# Mutating an antibody Fv against HisIE

The target is the histidine biosynthesis bifunctional protein HisIE, possibly a single domain of it: MSSPRKLTSQDLIKWDADGLVVGVIQDSKTQQVLMVGYFSKDSLKITQDTGFVTFWSRSRKEIWVKGETSGNNFKVVDIHFDCDGDALLILVTPIGPACHTGAVTCFDGQIN

The starting binder is an antibody Fv with a heavy chain (HC) and a light chain (LC), each numbered sequentially: VH: QVQLQQPGAELVKPGASVKVSCKASGYSSTVAFIYWVKQRPGQGLEWIGRIFLARIVINYNQKFKGKATLTVDKSSSTAYMQLSSLTSEDSAVYYCAIYIYLGEDYFDYWGQGTSVTVSS VL: DIVMTQSQKFMSTSVGDRVSVTCKASQNIRSYLAWYQQKPGQSPKALIYSASNRYSGVPDRFTGSGSGTDFTLTISNVQSEDLAEYFCQQEFDTVNTFGAGTKLELK

In silico complex, binder last:
């Protein structure tokens, strides 16, 4: 809580029109971006309270804990927000592969 | 329909331990907390602790650390609270309750309580 | 721990009245506050979450308001079945402490 960019209060977040904020999930040790997901006020609070990344699914309209079934969780190391407060950076220790495909990151695809 | 089933009463001796069960049924979401509350006769509500069901994470009120131990057996959908080193101060009704996030809805349901009596 | 203070232990009212139960938090808890009703011999029943939202099935005469440190549960048009004890609870931290309760009694 000493870093000026750490998330110390949800009041600093600019929630979008649907009450959500986007978060970038980054491996705290390798700095690899693992995935991007959305957070509601409740899912972010659960993430902070439990230490396990918990998203809001826009398509299913429900809260879901990353890796609950697979065990491939993201254990929270730290949560930061950007200068405008409209995006989060969530530093994690991934437990197992990040992507349901078995990959370390969900960003294995290349546009070319 | 969500239901939390607790035993009605437990009679125990000072210095012993008791394990109070809370069998939960009628819900499908694992984004839920089971929490426990103590109420002595004619007194208010004391929050004991909670357990997150999706990924087992437990939080205790510091007053109850060392007194209460929370567990869950997912195969039987049963949560437990063990109270140790019982004294007359532990005689109370103990409620389990569940707070559920389901879609855009919230639910908070309570068991009927277990009356624990510590008597020699 | 966050201390939740309900300054009045008892409140007297009559059927049809409007009554307000207050709750003060020892620190800013934003809107992470719940209200519960408990009738004699019964389990508590949840009324309000997030300071102002009613749970399904809770009559609209129950209204929660406030944020930060000062919160109010207002019961309009009090009914005889509303004579109960009311508790606030903060949900801000991971230890969700209750207030001491306010008993609503018939005059």
């Amino acid at each position: 809580m000493s870093s000026p960019r750490k998330l110390t209060s949800q009041d600093l977040i600019k929630w979008d029109a649907d009450g959500l904020v986007v978060g970038v999930i980054q491996d705290s040790k390798t700095q690899q971006v693992l995935m991007v997901g959305y957070f509601s006020k409740d899912s972010l609070k659960i993430t902070q309270d439990t230490g396990f990344v918990t998203f809001w699914s826009r398509s299913r309209k429900e809260i879901w804990v990353k890796g609950e079934t697979s065990g491939n969780n993201f254990k929270v190391v730290d949560i930061h927000f950007d200068c405008d407060g409209d995006a989060l950076l969530i530093l994690v220790t991934p437990i197992g592969p990040a992507c349901h495909t078995g990959a370390v990151t969900c960003f294995d695809g290349q546009i070319n | 329909q969500v239901q939390l089933q607790q035993p009605g009463a437990e009679l125990v001796k000072p210095g012993a331990s008791v394990k109070v069960s809370c069998k939960a049924s009628g819900y499908s979401s694992t984004v839920a907390f089971i929490y426990w509350v103590k109420q002595r006769p004619g007194q208010g509500l004391e929050w004991i602790g909670r357990i997150f069901l999706a990924r087992i994470v437990i939080n205790y009120n510091q007053k109850f650390k060392g007194k209460a131990t929370l567990t869950v057996d997912k195969s039987s959908s049963t949560a437990y609270m063990q109270l140790s080193s019982l004294t007359s101060e532990d005689s109370a009704v103990y409620y389990c309750a569940i707070y559920i996030y389901l879609g855009e809805d919230y639910f908070d349901y309570w068991g009927q309580g277990t009356s624990v009596t510590v008597s020699s | 721990d966050i201390v939740m203070t309900q300054s009045q232990k008892f409140m007297s009212t009559s059927v049809g009245d409007r009554v307000s139960v207050t709750c003060k938090a020892s620190q800013n808890i934003r809107s992470y506050l719940a209200w519960y009703q408990q009738k004699p011999g019964q389990s508590p029943k949840a009324l309000i979450y997030s300071a102002s939202n009613r749970y399904s099935g809770v009559p609209d005469r129950f209204t929660g308001s406030g944020s930060g440190t000062d919160f109010t549960l207002t019961i309009s048009n009090v009914q005889s079945e509303d004579l109960a004890e009311y508790f606030c609870q903060q949900e801000f931290d991971t230890v969700n402490t209750f207030g001491a309760g306010t008993k609503l009694e018939l005059k």

The site centers on a target helix bearing Asp42, Lys45, Ile46, Asp49 and Thr50. Nearby are strand residues Trp56, Ile63 and Val65 and loop residues Phe52 and Glu68. All structures and binding effects here are computed, not measured.

## 1. LC R30N

After LC R30N, how well does this binder bind? Probably better than before. In CDR-L1, Arg30 lies against target Gln10 and forms a salt bridge with Asp11, whereas the shorter, neutral asparagine only grazes Asp11. These contacts do not explain the gain, but the salt bridge appears dispensable. This variant becomes the current lead.

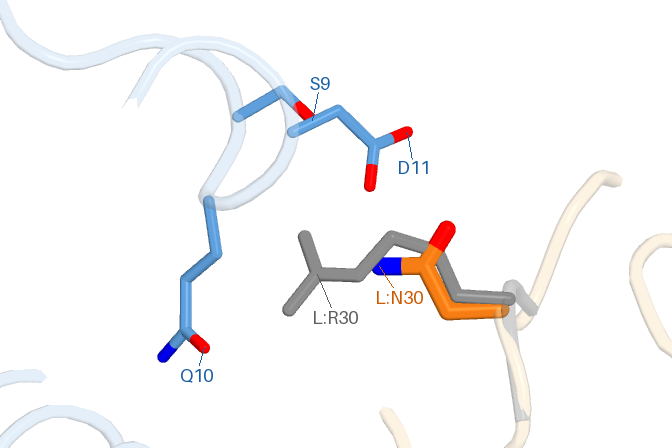
LC R30N is shown near target Ser9, Gln10 and Asp11, with the old side chain gray, the new one orange and target residues blue. In every panel, a dashed line is a polar contact in that particular model; the text follows the consensus of the predictions, so the two can differ.

## 2. HC V31S

Is the HC V31S variant predicted to bind worse? Yes, far worse. Val31 in CDR-H1 rests on target Ile63, and with serine the complex cannot be placed reliably. A small polar side chain is probably a poor partner for this hydrophobic spot. Valine stays.

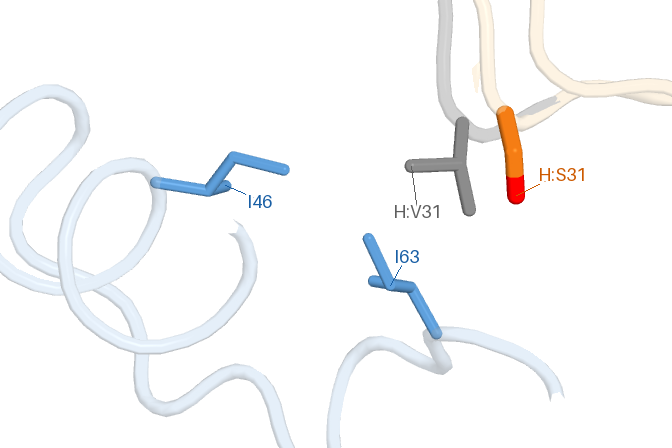
HC V31S is overlaid on the earlier pose, beside target Ile46 and Ile63.

## 3. HC R55F

Would you expect HC R55F to loosen the binder's hold? No, it is predicted to tighten it. Arg55 in CDR-H2 touches target Phe52 and hydrogen-bonds to Asn73. Phenylalanine gives up that bond but lies against both residues, plus Val65, Gly67 and Glu68. HC Glu104 also gains contact with target Lys61. A flat ring seems to cover this partly nonpolar surface better, and the mutation joins the current lead.

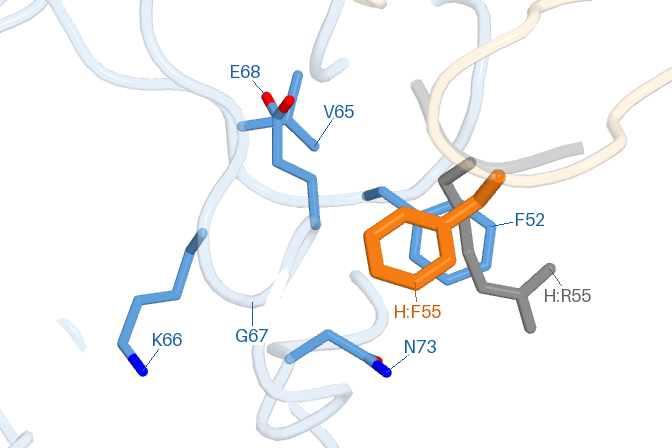
HC R55F is shown among target Phe52, Val65, Lys66, Gly67, Glu68 and Asn73.

## 4. HC F52N/G103N

Does HC F52N/G103N make the modelled association less stable? Yes, much less. HC Phe52 in CDR-H2 covers target Ile46, Thr50 and Val65, while HC Gly103 in CDR-H3 skims Trp56, Lys61 and Glu62. The variant has no dependable pose. Lost hydrophobic packing or crowding at the glycine could be responsible, and neither mutation is kept.

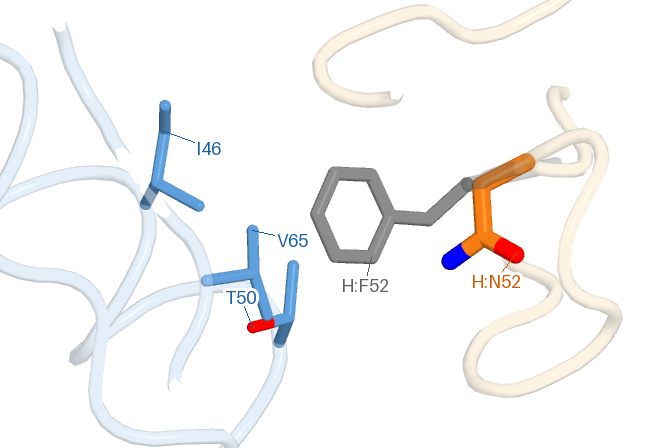
HC F52N is overlaid on the earlier pose, with target Ile46, Thr50 and Val65.

## 5. LC F92Y

How well does the binder bind after LC F92Y? Probably about as well as before. This CDR-L3 residue loses contact with target Leu7 but retains its backbone hydrogen bond to Lys45, which needs no particular side chain. The added hydroxyl brings no evident benefit, so phenylalanine remains.

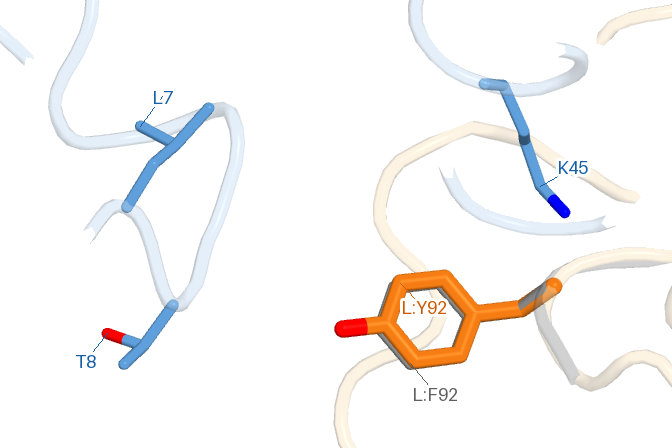
LC F92Y is shown near target Leu7, Thr8 and Lys45.

## 6. HC V57P

Is the HC V57P variant expected to bind worse? Yes, by a wide margin. Proline still touches target Thr50 and Phe52, as valine does, but its neighbors suffer. HC Phe33 loses target Thr50, HC Phe52 loses Ile46, and HC Arg50 comes close to the similarly charged Lys45. Proline's constrained backbone may distort CDR-H2. The current lead keeps valine.

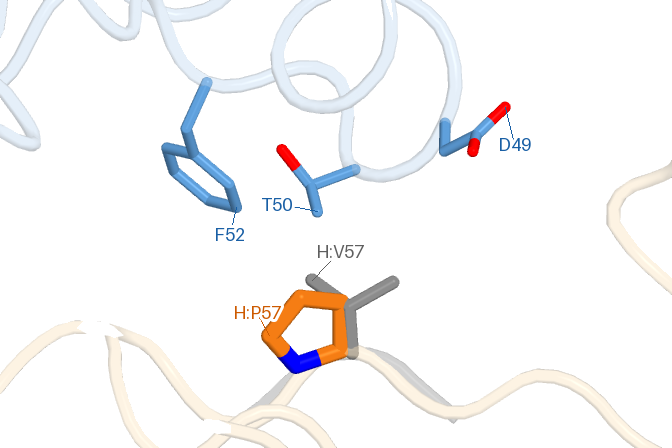
HC V57P is shown with target Asp49, Thr50 and Phe52.

## 7. HC F52L with LC D93Y

Would you expect HC F52L with LC D93Y to loosen the hold? Yes, the prediction is a much weaker hold, with no trustworthy pose. Leucine replaces the ring over target Ile46, Thr50 and Val65, while LC Asp93 in CDR-L3 has no lasting contact to lose. That makes the HC mutation the likelier cause, though this step cannot separate them. Both are dropped.

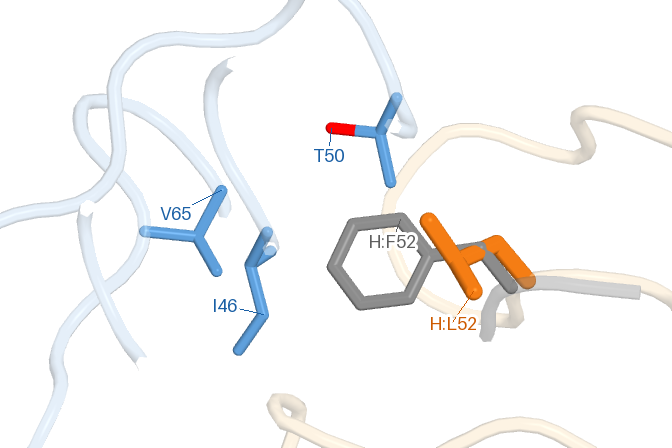
HC F52L is overlaid on the earlier pose, against target Ile46, Thr50 and Val65.

## 8. HC E104G with LC D93S

Does HC E104G with LC D93S destabilize the predicted complex? Yes, greatly. Glu104 in CDR-H3 leans on target Trp56 and Lys61, whereas glycine only brushes Lys61. LC position 93 makes no consistent contact either way. Uncovering Trp56 or making the loop more flexible could be costly, but the serine may contribute too. The current lead stands.

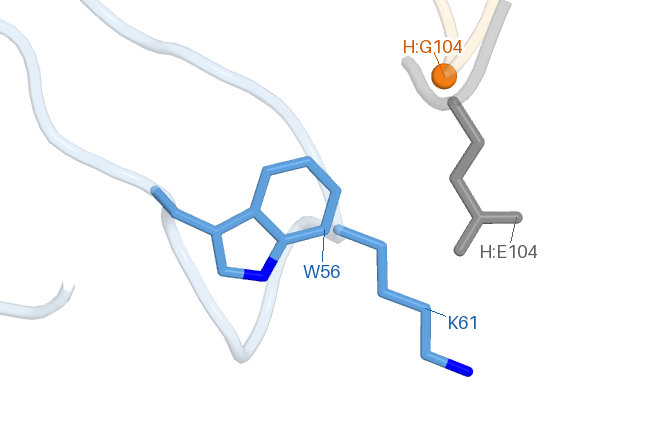
HC E104G is shown beside target Trp56 and Lys61.

## 9. HC R50L

After HC R50L, how well does this binder bind? Probably less well than before. Arg50 in CDR-H2 forms a salt bridge with target Asp49, which leucine cannot replace. HC Phe33 gains contact with target Ile46, apparently too little to compensate. Arginine is retained.

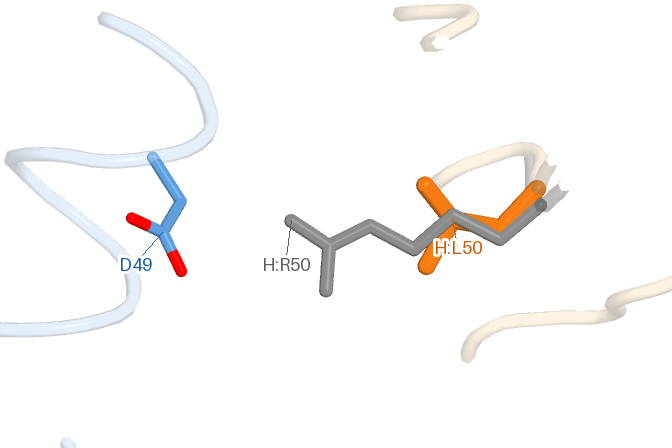
HC R50L is shown with target Asp49.

## 10. HC T30G

Is the HC T30G variant likely to bind worse? No, about equally in the prediction. Thr30 in CDR-H1 hydrogen-bonds to target Glu68, which glycine scarcely reaches, and LC Phe92 picks up contact with target Thr8. The bond may be worth little, or the new contact may offset it. Threonine stays.

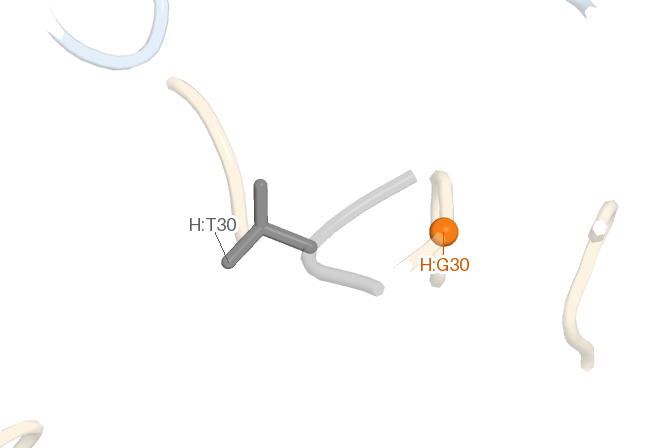
HC T30G is shown with the old binder overlaid on the new pose, and no target residue is close enough to draw.

## 11. HC Y106Q

Would you expect HC Y106Q to loosen the hold? No, the computed hold is essentially unchanged. Tyr106 in CDR-H3 both rests against target Asp42 and hydrogen-bonds to it. Glutamine keeps only the bond, suggesting that the ring adds little. The mutation is not adopted.

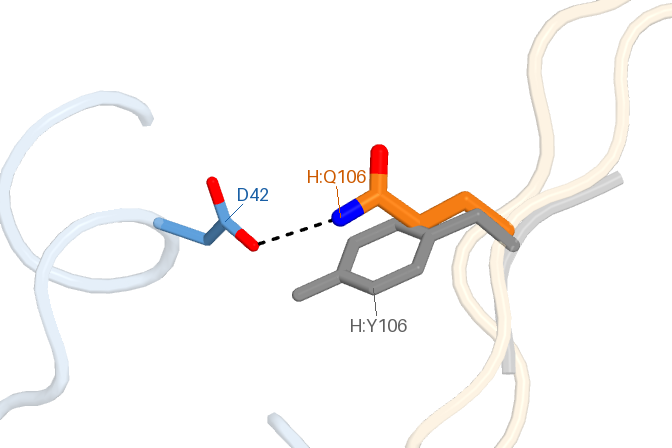
HC Y106Q is shown beside target Asp42.

## 12. HC F52L

Does HC F52L alone make the modelled association less stable? Yes, far less. Leucine keeps target Thr50 but loses Ile46 and Val65. HC Ala54 also loses target Val65, HC Phe55 loses Gly67, and HC Tyr101 loses Asp42. This mutation is thus enough for a large setback without its partner from step 7. The patch seems to need the ring's size and shape as well as its hydrophobicity, so phenylalanine stays.

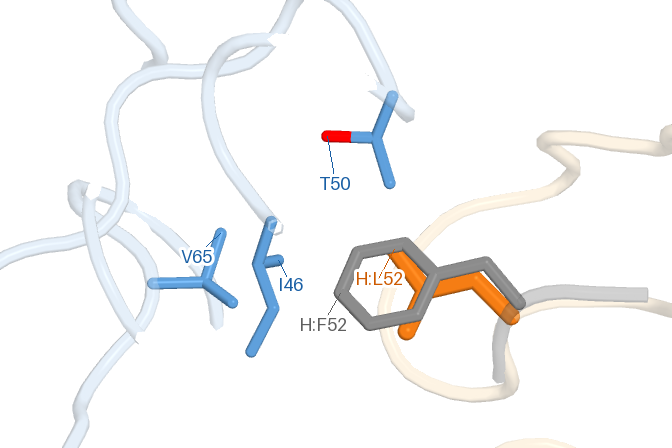
HC F52L is shown with target Ile46, Thr50 and Val65.

## 13. LC N30T/Y32W

How well does the binder bind after LC N30T/Y32W? Probably about as well as before. In CDR-L1, Asn30 grazes target Leu7 and Asp11, and threonine grazes only Asp11. Tyr32 lies against target Lys45, and the larger tryptophan also reaches Lys41 and Asp42. The wider contact brings the pair no net gain, and neither mutation is carried forward.

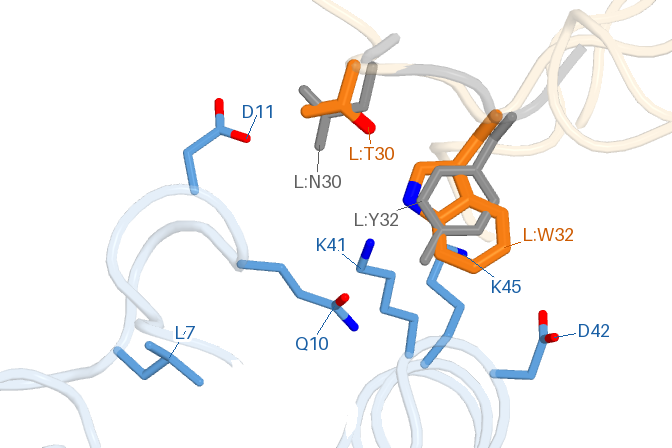
LC N30T/Y32W is shown with target Leu7, Gln10, Asp11, Lys41, Asp42 and Lys45.

## 14. HC R50T with LC D93L

Is the variant with HC R50T and LC D93L predicted to bind worse? Yes, far worse. As in step 9, the salt bridge to target Asp49 disappears while HC Phe33 gains Ile46. LC position 93 has no stable contact before or after. The missing charge pair probably contributes, but the contacts do not explain why this loss is larger. Both mutations are discarded.

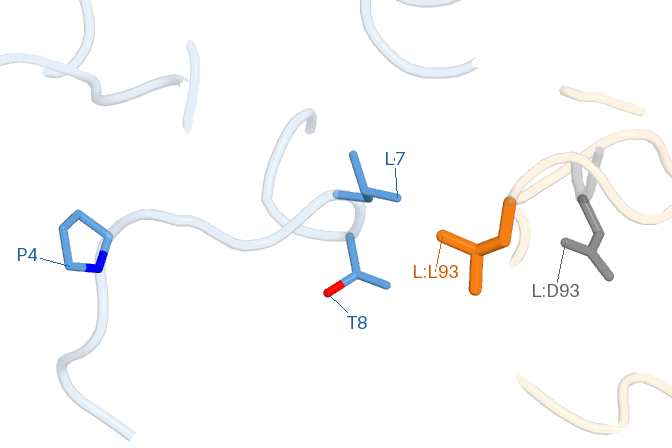
LC D93L is shown near target Pro4, Leu7 and Thr8.

## 15. HC Y101T

Would you expect HC Y101T to loosen the hold? Yes, severely in the prediction, which finds no convincing pose. Tyr101 in CDR-H3 spans target Asp42, Ile46 and Ile63, linking helix and strand. Threonine is presumably too short to bridge them, and tyrosine remains.

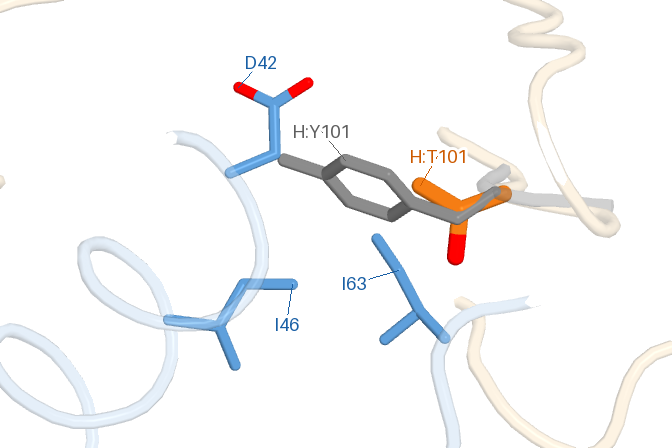
HC Y101T is overlaid on the earlier pose, among target Asp42, Ile46 and Ile63.

## 16. HC L102K/E104R

Does HC L102K/E104R make the association less stable? No, it is predicted to become more stable. In CDR-H3, Leu102 has no persistent contact, while lysine lightly touches target Glu62. Arg104 gives up glutamate's contact with target Lys61, stays on Trp56 and hydrogen-bonds to the backbone of Asp18. The backbone of HC Gly103 gains a hydrogen bond to target Glu62. The new bonds and added positive charge near acidic residues may help, though neither mutation can be credited alone. Both enter the current lead.

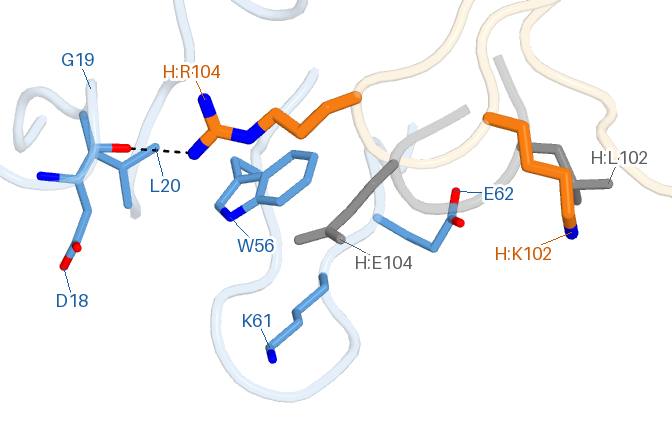
HC L102K/E104R is shown with target Asp18, Gly19, Leu20, Trp56, Lys61 and Glu62.

## What does this target want from a binder?

The best design combines LC R30N with HC R55F/L102K/E104R and is predicted to bind far better than the start, with a confidently modelled interface.

Its sequence is: VH: QVQLQQPGAELVKPGASVKVSCKASGYSSTVAFIYWVKQRPGQGLEWIGRIFLAFIVINYNQKFKGKATLTVDKSSSTAYMQLSSLTSEDSAVYYCAIYIYKGRDYFDYWGQGTSVTVSS VL: DIVMTQSQKFMSTSVGDRVSVTCKASQNINSYLAWYQQKPGQSPKALIYSASNRYSGVPDRFTGSGSGTDFTLTISNVQSEDLAEYFCQQEFDTVNTFGAGTKLELK

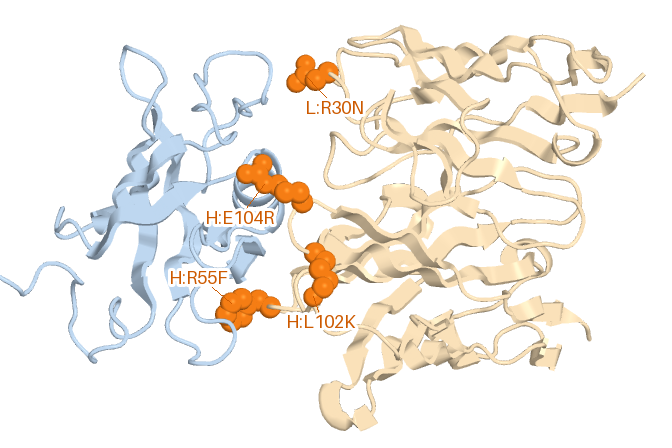
The final complex has the target in pale blue, the binder in pale orange and the mutated side chains as orange spheres.

The predictions favor close packing over target Ile46, Thr50, Ile63 and Val65. Aromatic HC Phe52 and Tyr101 appear to carry this core, supported by the small hydrophobic HC Val31 and Val57. HC Phe55 extends the packing toward target Asn73.

Around that core, they favor HC Arg50 opposite target Asp49, and the HC Lys102/Arg104 pair near target Glu62, Trp56 and Asp18. LC position 30 does better with asparagine than arginine, and in the final model it hydrogen-bonds to target Thr8. HC positions 30 and 106 and LC positions 32 and 92 tolerate the replacements tried.

The predictions argue against shrinking the core rings, putting serine at HC 31 or proline at HC 57, and removing the charge at HC 50. Glycine at HC 104 is also suspect, although it is only tried alongside another mutation.